# Reading the Helix-End Histidines: A Minibinder Against a DUF551 Domain

Picture two neighboring histidines at the end of a target helix, where the chain turns into a loop. They are the landmark of this site, on a DUF551 domain-containing protein from unclassified Mucilaginibacter.

Target sequence: MTWISIKEKLPAENQPVLLYNINSDPDTVYGLLDNYLVSALTTKNGQPEWEDHLAAPQSLTNYTHWMPLPEPPRSEDEHARAIQMVADSIVSHHIPNDSRLNEFSFRIIVEGQAYEVSYKKDADGYWAFTRYK

The histidines are H93 and H94. Leading up to them, the helix offers A82, M85, V86, S89 and I90; beyond them come I95 and P96. Nearby strands add V110, Y126 and W127.

Our binder is a 92-residue minibinder.

Starting binder sequence: GSRVKRYTLYVFYRGRVYELTVEDVERYLRNLPEVPREPPVIELDDRGRIKIIGKEYTVYLVPMPGYELEDEEERERLRRLVEEVRERLRRR

In silico complex, binder last:
């Protein structure tokens, strides 16, 4: 993996990246740790900035270089939960207009694989994920 | 008038990004689930981009090319819809 200068190229919006500031003092452990941020580029009020979920967004020039984050390791159980979470994030788009229906299915593509996800109304009348295949 | 706006949906979950297509963002918003134990925070900017912050995930909705908000009427319509959704999600 190779560091990319923000002067040469910016990452895609919403791409998770590791940021580094080459101008920060590297001489202490805390100084070195403060040189990094895990972030993504976003635009707010017409200005690009780095999202920081722990603090206010950072100015684009607070960091000088970026690289792509590697994908995290995961178990098979975490993969199944990711499929459900992706399905949950878009289910609102697929809820049928016919209020008499008690179940429906739709397709999603997760990491290049197609899955059919299924939802049923629970006892309180809310749509709940039941399975994928 | 207004036309159906297509959006790209980005899901950030446990260090991964997933990309999906929303063919009708207003339908998506109207159908957001009603009963989270902690309702999500919904943010809307002047460009029509939407951020939904849930307990375990963050969702960004970005207009697809050619579907950006073009005038104040469209912006106001989307603002009113988002506020309606916020009110619905707060009610029990």
């Amino acid at each position: 993996m190779t560091w990319i200068s923000i002067k040469e190229k910016l990452p895609a919006e919403n791409q998770p990246v590791l940021l580094y500031n080459i101008n920060s003092d590297p001489d202490t452990v805390y100084g070195l740790l403060d040189n990094y941020l895990v972030s993504a580029l976003t635009t707010k009020n017409g200005q690009p900035e780095w999202e920081d979920h722990l603090a206010a967004p950072q100015s684009l020039t607070n960091y000088t270089h970026w690289m792509p984050l590697p994908e995290p390791p995961r178990s098979e159980d975490e993969h199944a939960r990711a499929i459900q979470m992706v399905a949950d994030s878009i289910v609102s788009h697929h809820i049928p207009n016919d209020s008499r229906l008690n179940e429906f299915s739709f397709r999603i593509i997760v990491e290049g694989q197609a899955y059919e996800v299924s939802y049923k109304k629970d006892a309180d009348g809310y749509w709940a994920f039941t399975r994928y295949k | 008038g207004s036309r159906v706006k297509r959006y790209t949906l980005y899901v950030f979950y446990r260090g991964r990004v997933y990309e999906l297509t929303v063919e009708d963002v207003e339908r998506y918003l109207r159908n957001l689930p009603e009963v989270p134990r902690e309702p999500p925070v919904i943010e809307l900017d002047d460009r029509g981009r939407i951020k939904i912050i849930g307990k375990e995930y963050t969702v960004y909705l970005v207009p697809m090319p050619g579907y950006e908000l073009e005038d104040e009427e469209e912006r106001e319509r989307l603002r009113r819809l988002v506020e309606e959704v916020r009110e619905r999600l707060r009610r029990r």

In the starting model, binder strands 1 and 2 lie against the target helix, while binder helix 1 reaches the histidine end. Everything here, structures and verdicts alike, is computed by structure prediction; nothing has been measured. Each mutant is made from the running best, and its swaps carry forward only if it is predicted to do better.

## 1. Y to M at position 13, with R to F at position 16

Looking at this pair of swaps, the predicted binding verdict is strongly unfavorable, so the start remains the running best. On binder strand 1, Y13 packs against the target's R81, A82 and M85. On strand 2, R16 pairs with the acidic E71 and E111, though it also sits near the like-charged R74. The mutant's model is too uncertain to show replacement contacts. Losing charge beside two acids may hurt, but the pair can't be split here.

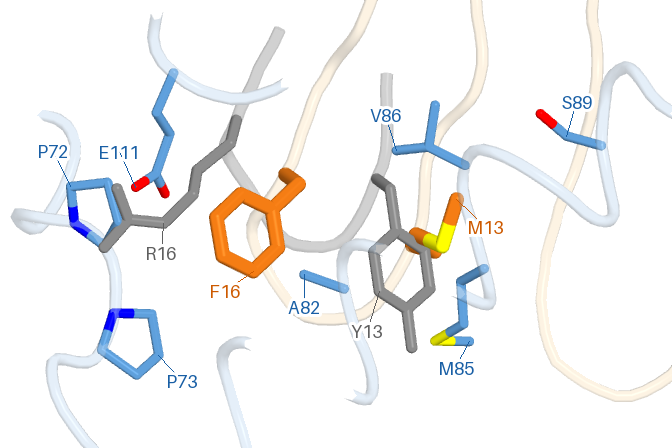
Close-up of Y to M at position 13 and R to F at position 16, old side chains gray, new ones orange, and target residues blue, including A82, M85, P72 and E111. Each close-up shows one of several predicted models, with close polar atoms joined by dashes; a bond that most other predictions lack is treated as absent in the text.

## 2. Y to L at position 13

The log entry for Y to L at position 13, set against the running best, reads: much worse, as predicted. The swap is dropped. Y13 is the strand 1 residue resting on R81, A82 and M85, and this time it changes alone. Leucine is greasy but has no aromatic ring, which may be what this patch misses. The new model gives no trustworthy placement, so that stays an inference.

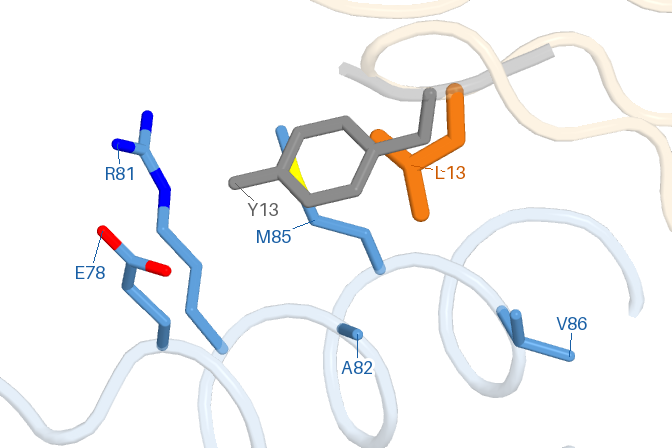
Close-up of Y to L at position 13, with target residues E78, R81, A82, M85 and V86.

## 3. R to A at position 14

In terms of binding the target, R to A at position 14 presumably makes the binder on par with the running best, which stays unchanged. R14 sits in a binder loop and only grazes the target's E78. The alanine grazes P72 instead. One faint contact replaces another, so the arginine's charge seems to contribute little here.

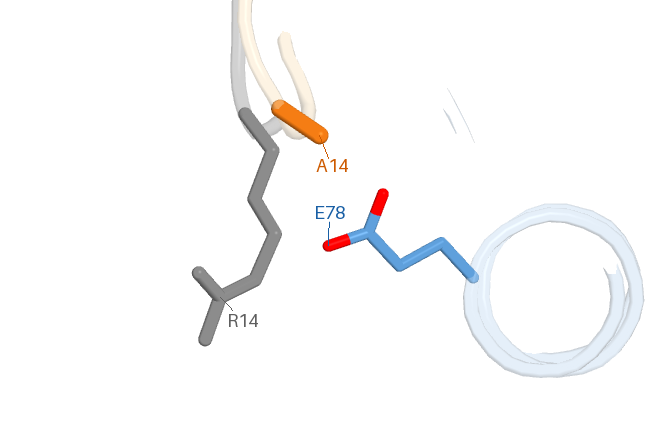
Close-up of R to A at position 14, with target residue E78.

## 4. L to Y at position 20, with I to Y at position 42

Following these two swaps, binding to the target is predicted to be greatly reduced, and neither is kept. L20, on strand 2, packs between the target's V86 and I90. I42, on strand 3, has no steady target contact to lose. The mutant's pose can't be read with confidence. Tyrosine is bulkier and more polar than leucine, a plausible problem at position 20, but the double change leaves the blame open.

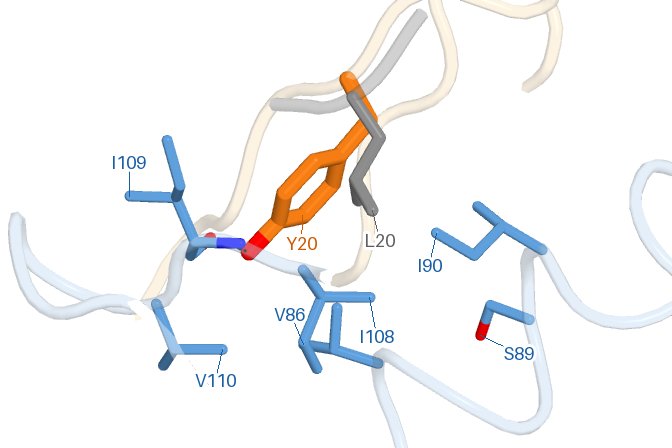
Close-up of L to Y at position 20, with target residues including V86, S89, I90 and V110.

## 5. V to P at position 11, with E to Y at position 34

The mutant carrying both swaps is predicted to engage the target less strongly than the running best does, so it goes no further. V11 packs on S89 from strand 1; E34, in helix 1, lies against Y126. Neither new contact can be read reliably. Proline fits poorly into most strands, which may matter at position 11, but the tyrosine could equally be at fault.

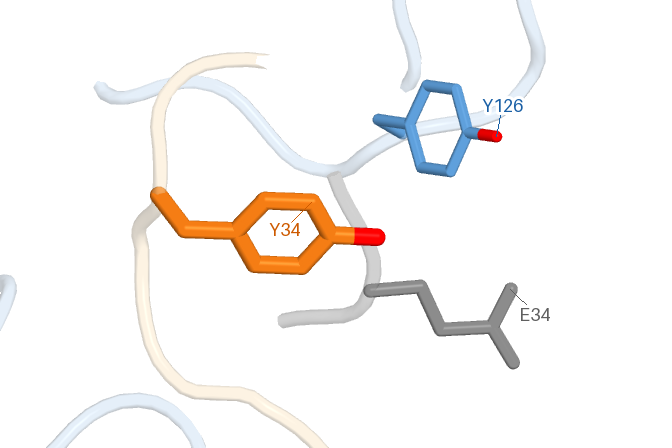
Close-up of E to Y at position 34, the mutant laid onto the earlier design's pose, with target residue Y126.

## 6. L to F at position 20

Looking at L to F at position 20, the predicted binding verdict is strongly unfavorable; leucine stays. This is the strand 2 residue that packs on V86 and I90, now changed by itself. Phenylalanine is just as greasy, so lost hydrophobicity is not an obvious explanation. Its larger, flat ring may simply not suit the space, though the uncertain model can't confirm it.

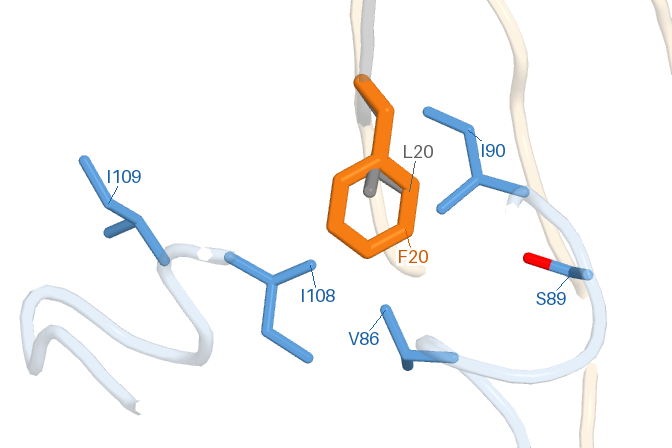
Close-up of L to F at position 20, the mutant laid onto the earlier design's pose, with target residues including V86, S89 and I90.

## 7. V to L at position 11, with Y to A at position 57

Log entry: V to L at position 11 plus Y to A at position 57, against the running best, predicted much worse. Both are discarded. V11 packs on S89, and Y57, in a binder loop, packs on M85. The model settles on no dependable pose. Alanine is far too small to replace tyrosine's cover over M85, a likely cost, but the leucine may share the blame.

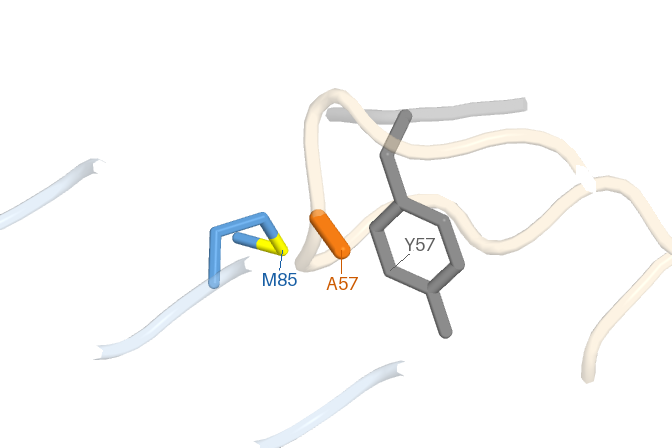
Close-up of Y to A at position 57, the mutant laid onto the earlier design's pose, with target residue M85.

## 8. R to L at position 16, with Y to N at position 60

In terms of binding the target, this pair presumably makes the binder inferior to the running best, which stands. R16 pairs with E71 and E111 and also lies along P72 and R74. Y60, on strand 5, makes no steady contact with the target. Leucine brings neither charge nor polarity to a charged neighborhood, a reasonable suspicion, but the new pose is unclear and the swaps came together.

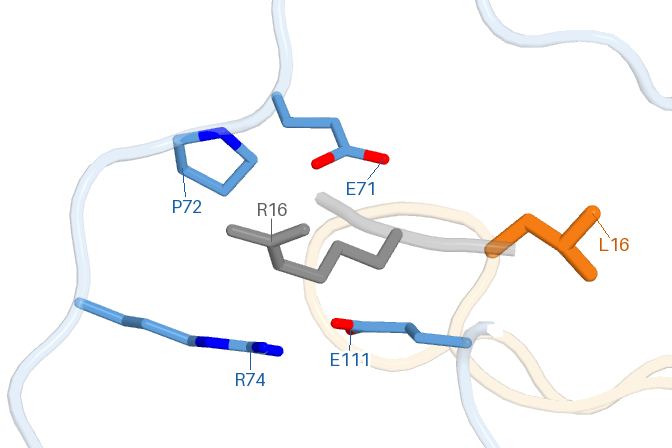
Close-up of R to L at position 16, the mutant laid onto the earlier design's pose, with target residues E71, P72, R74 and E111.

## 9. V to S at position 22

Following V to S at position 22, binding to the target is predicted to be reduced, and valine remains. V22, on strand 2, makes only light contact with I90 and H93. Serine is smaller and more polar, so it probably offers less to a greasy neighbor like I90. The mutant's own contacts can't be trusted enough to check.

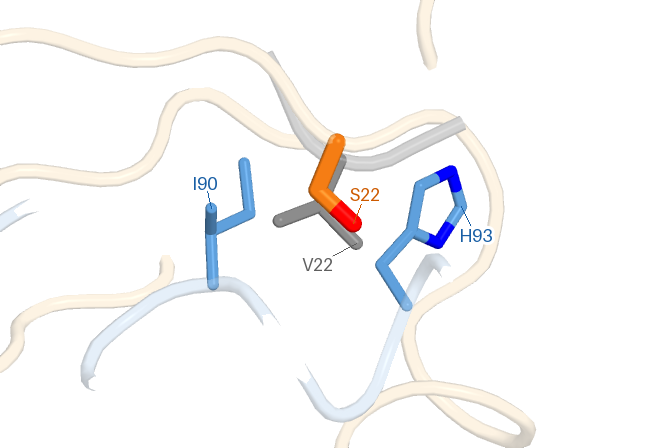
Close-up of V to S at position 22, the mutant laid onto the earlier design's pose, with target residues I90 and H93.

## 10. L to F at position 20, with R to H at position 49

The mutant with both swaps is predicted to engage the target far less strongly than the running best does, and is set aside. L20 again gives up its packing on V86 and I90, while R49, on strand 4, has no steady target contact. The phenylalanine's extra bulk remains a fair suspect, since that swap also fared badly alone. The unsettled model says nothing about what the histidine adds.

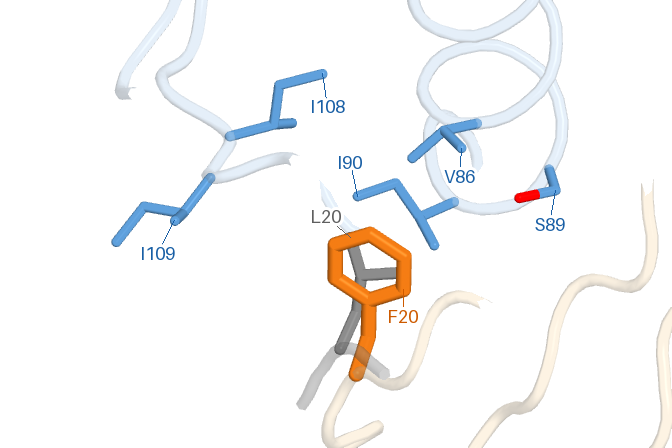
Close-up of L to F at position 20, with target residues including V86, S89 and I90.

## 11. R to P at position 14

Looking at R to P at position 14, the predicted binding verdict is strongly unfavorable, so arginine stays. R14 merely grazes E78, and alanine was tolerated here, so a lost side-chain contact is a weak explanation. Proline stiffens the backbone, which may disturb this loop between strands. The model is too unsure to show how.

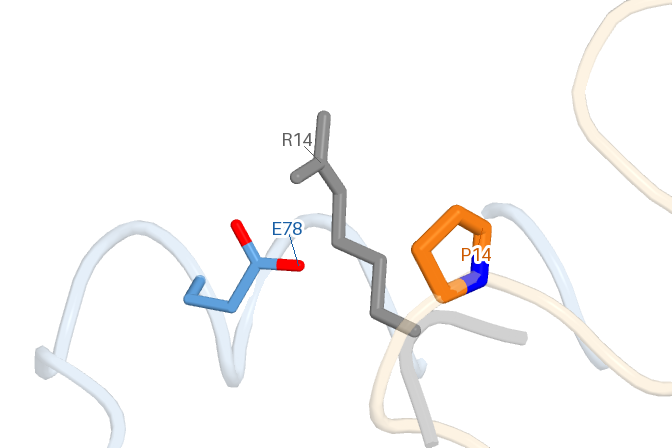
Close-up of R to P at position 14, the mutant laid onto the earlier design's pose, with target residue E78.

## 12. R to N at position 16, with E to D at position 56

Log entry: R to N at position 16 plus E to D at position 56, against the running best, predicted much better. Both carry forward. N16 gives up the pairing with E71 and E111 and holds no steady contact; D56 grazes M85, as E56 did. The pose shifts, and gains appear elsewhere: E34's backbone hydrogen-bonds to W127's, V35 packs on V91, and R92 packs on Y126. Asparagine stays polar without placing a positive charge near R74, which may help, but the two swaps aren't separated.

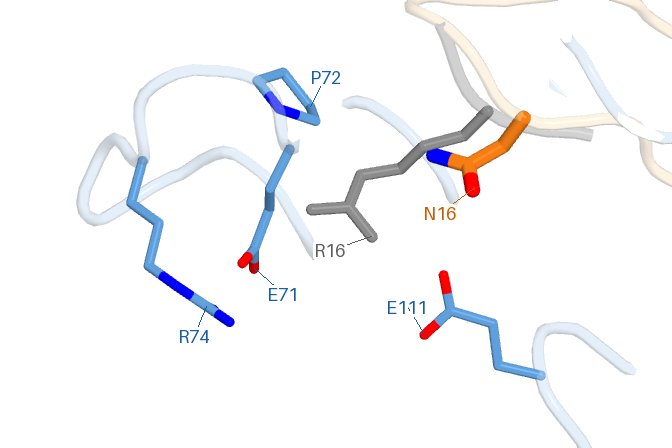
Close-up of R to N at position 16, with target residues E71, P72, R74 and E111.

## 13. R to K at position 27, with V to T at position 35

In terms of binding the target, this pair presumably makes the binder far inferior to the running best, which keeps R27 and V35. In helix 1, R27's side chain hydrogen-bonds to the backbone of H93 and I95; in the loop beyond, V35 packs on V91. Lysine keeps the charge but has fewer hydrogen-bonding groups, and threonine is more polar than valine. Either could hurt; the uncertain pose doesn't say which.

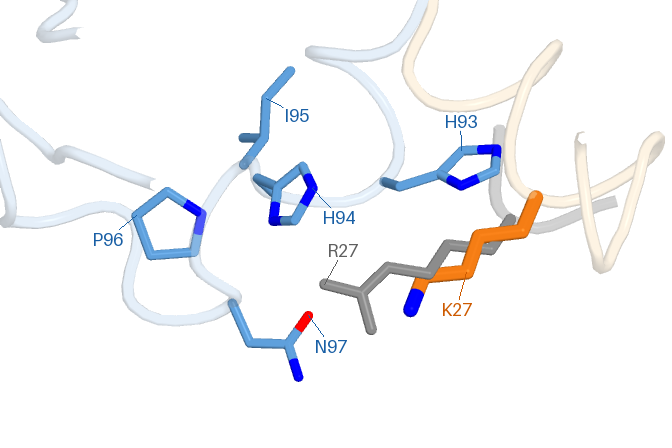
Close-up of R to K at position 27, with target residues H93, H94, I95, P96 and N97.

## 14. P to L at position 33

Following P to L at position 33, binding to the target is predicted to be greatly reduced, and proline stays. P33, in helix 1, has only a glancing contact with Y126, and so does the leucine. The damage shows elsewhere: the pose shifts, and L20's packing on V86, E23's backbone hydrogen bond to H93 and R27's bond to H93's backbone all vanish. The local contacts don't explain why.

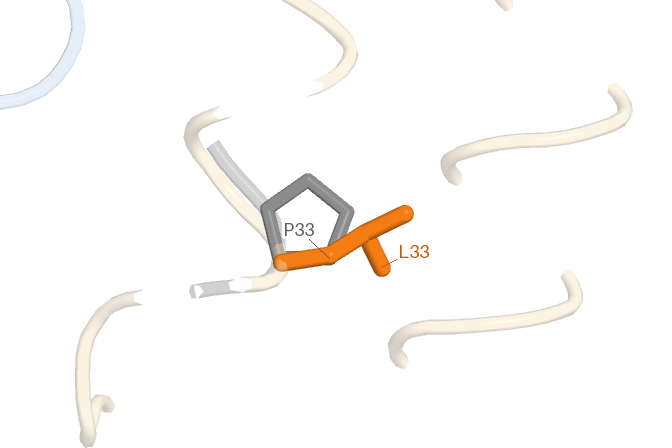
Close-up of P to L at position 33, with no target residue near enough to be drawn.

## 15. P to A at position 36

The P to A mutant at position 36 is predicted to engage the target more strongly than the running best does, and the swap is kept. P36 sits in the loop after helix 1 without steady target contact. A36 packs on Y126 and A128, and its backbone hydrogen-bonds to W127's; V35 also gains packing on S92. Alanine is less rigid than proline, which probably lets the loop settle closer.

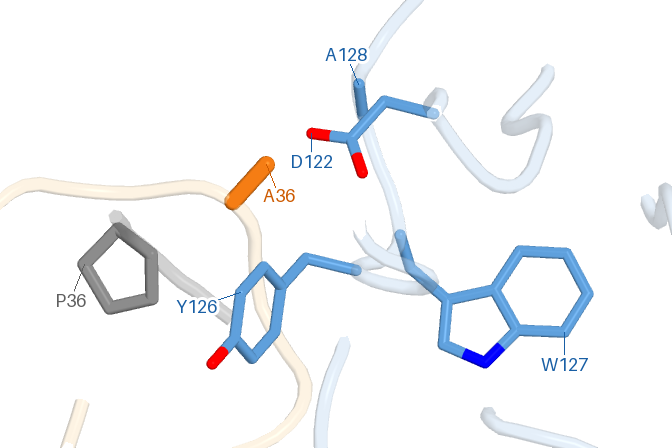
Close-up of P to A at position 36, with target residues D122, Y126, W127 and A128.

## 16. V to W at position 35

Looking at V to W at position 35, the predicted binding verdict is strongly unfavorable, and valine stays. V35 packs on V91 and S92 from the loop after helix 1. Tryptophan is greasy too, but much larger, and probably too big for this spot. No reliable pose emerges to test that.

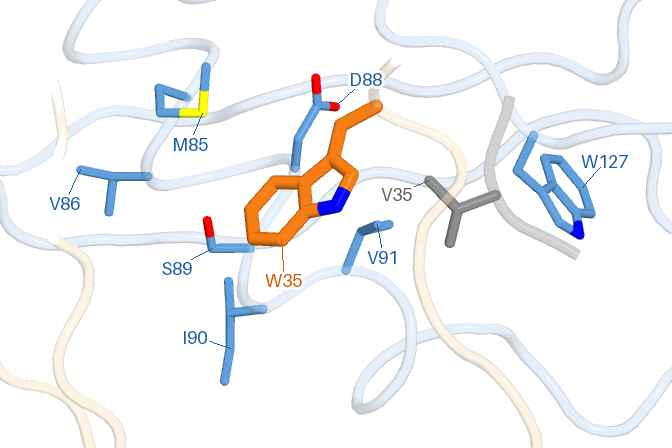
Close-up of V to W at position 35, the mutant laid onto the earlier design's pose, with target residues including S89, I90, V91 and W127.

## 17. R to A at position 27

Log entry: R to A at position 27, against the running best, predicted much worse. Arginine stays. Its side-chain hydrogen bonds to the backbone of H93 and I95 disappear, as alanine can't make them, and A27 only brushes S92. The pose shifts: V35 now packs on W127 and R37 on Y126, but D24's backbone bond to H93 and A36's contacts with Y126 and W127 are lost. The gains apparently don't compensate.

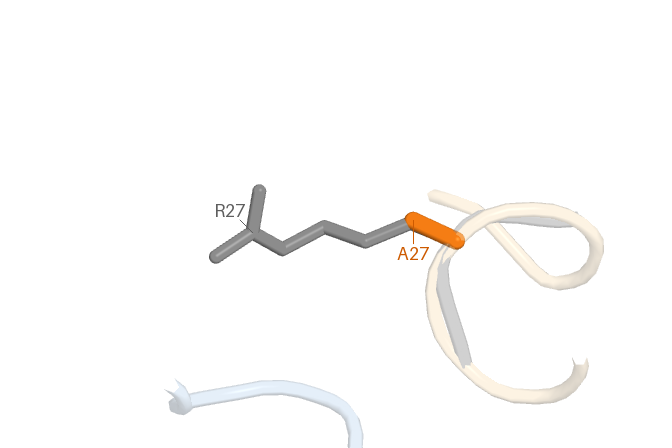
Close-up of R to A at position 27, the old binder laid onto the new pose, with no target residue near enough to be drawn.

## Where the running best ends up

The overall best is the mutant from trial 15, carrying N16, A36 and D56. It is predicted to bind far better than the start, with a confidently modeled interface.

Final binder sequence: GSRVKRYTLYVFYRGNVYELTVEDVERYLRNLPEVAREPPVIELDDRGRIKIIGKDYTVYLVPMPGYELEDEEERERLRRLVEEVRERLRRR

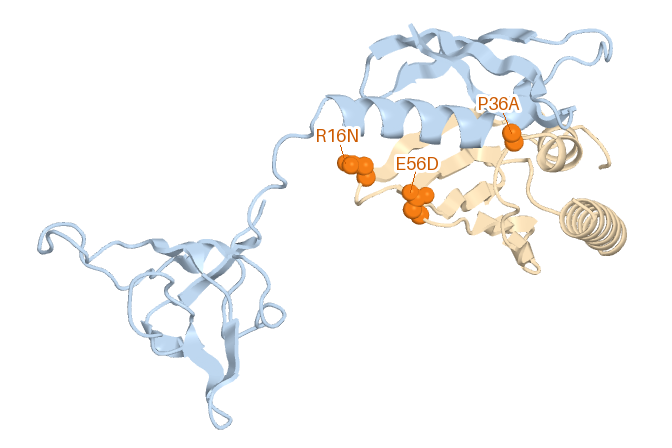
The whole final complex, target pale blue and binder pale orange, with the side chains that differ from the start shown as orange spheres.

## What this target wants from a binder

The predictions favor a greasy, well-fitted face against the target helix. Position 13 wants tyrosine over A82 and M85; leucine alone fails there. Position 20 wants leucine between V86 and I90, not the larger phenylalanine. Position 22 prefers valine to serine.

At the histidine end, keep arginine at 27, whose side chain holds the backbone of H93 and I95. Alanine fails there; lysine failed only alongside another swap, so its case is less certain. Y28 and N31 make similar side-chain bonds to the backbone of S89 and S92, but neither was varied.

Around Y126 and W127, the predictions favor a compact loop: valine at 35, not tryptophan, and alanine at 36 rather than proline. Proline should stay at 33, yet be avoided at 14, where alanine is harmless.

Other lessons are softer. Asparagine at 16 looks promising and greasy residues there look poor, but every swap at 16 came with a partner. The same caution covers positions 11, 34 and 57, where the original valine, glutamate and tyrosine remain the safer choices.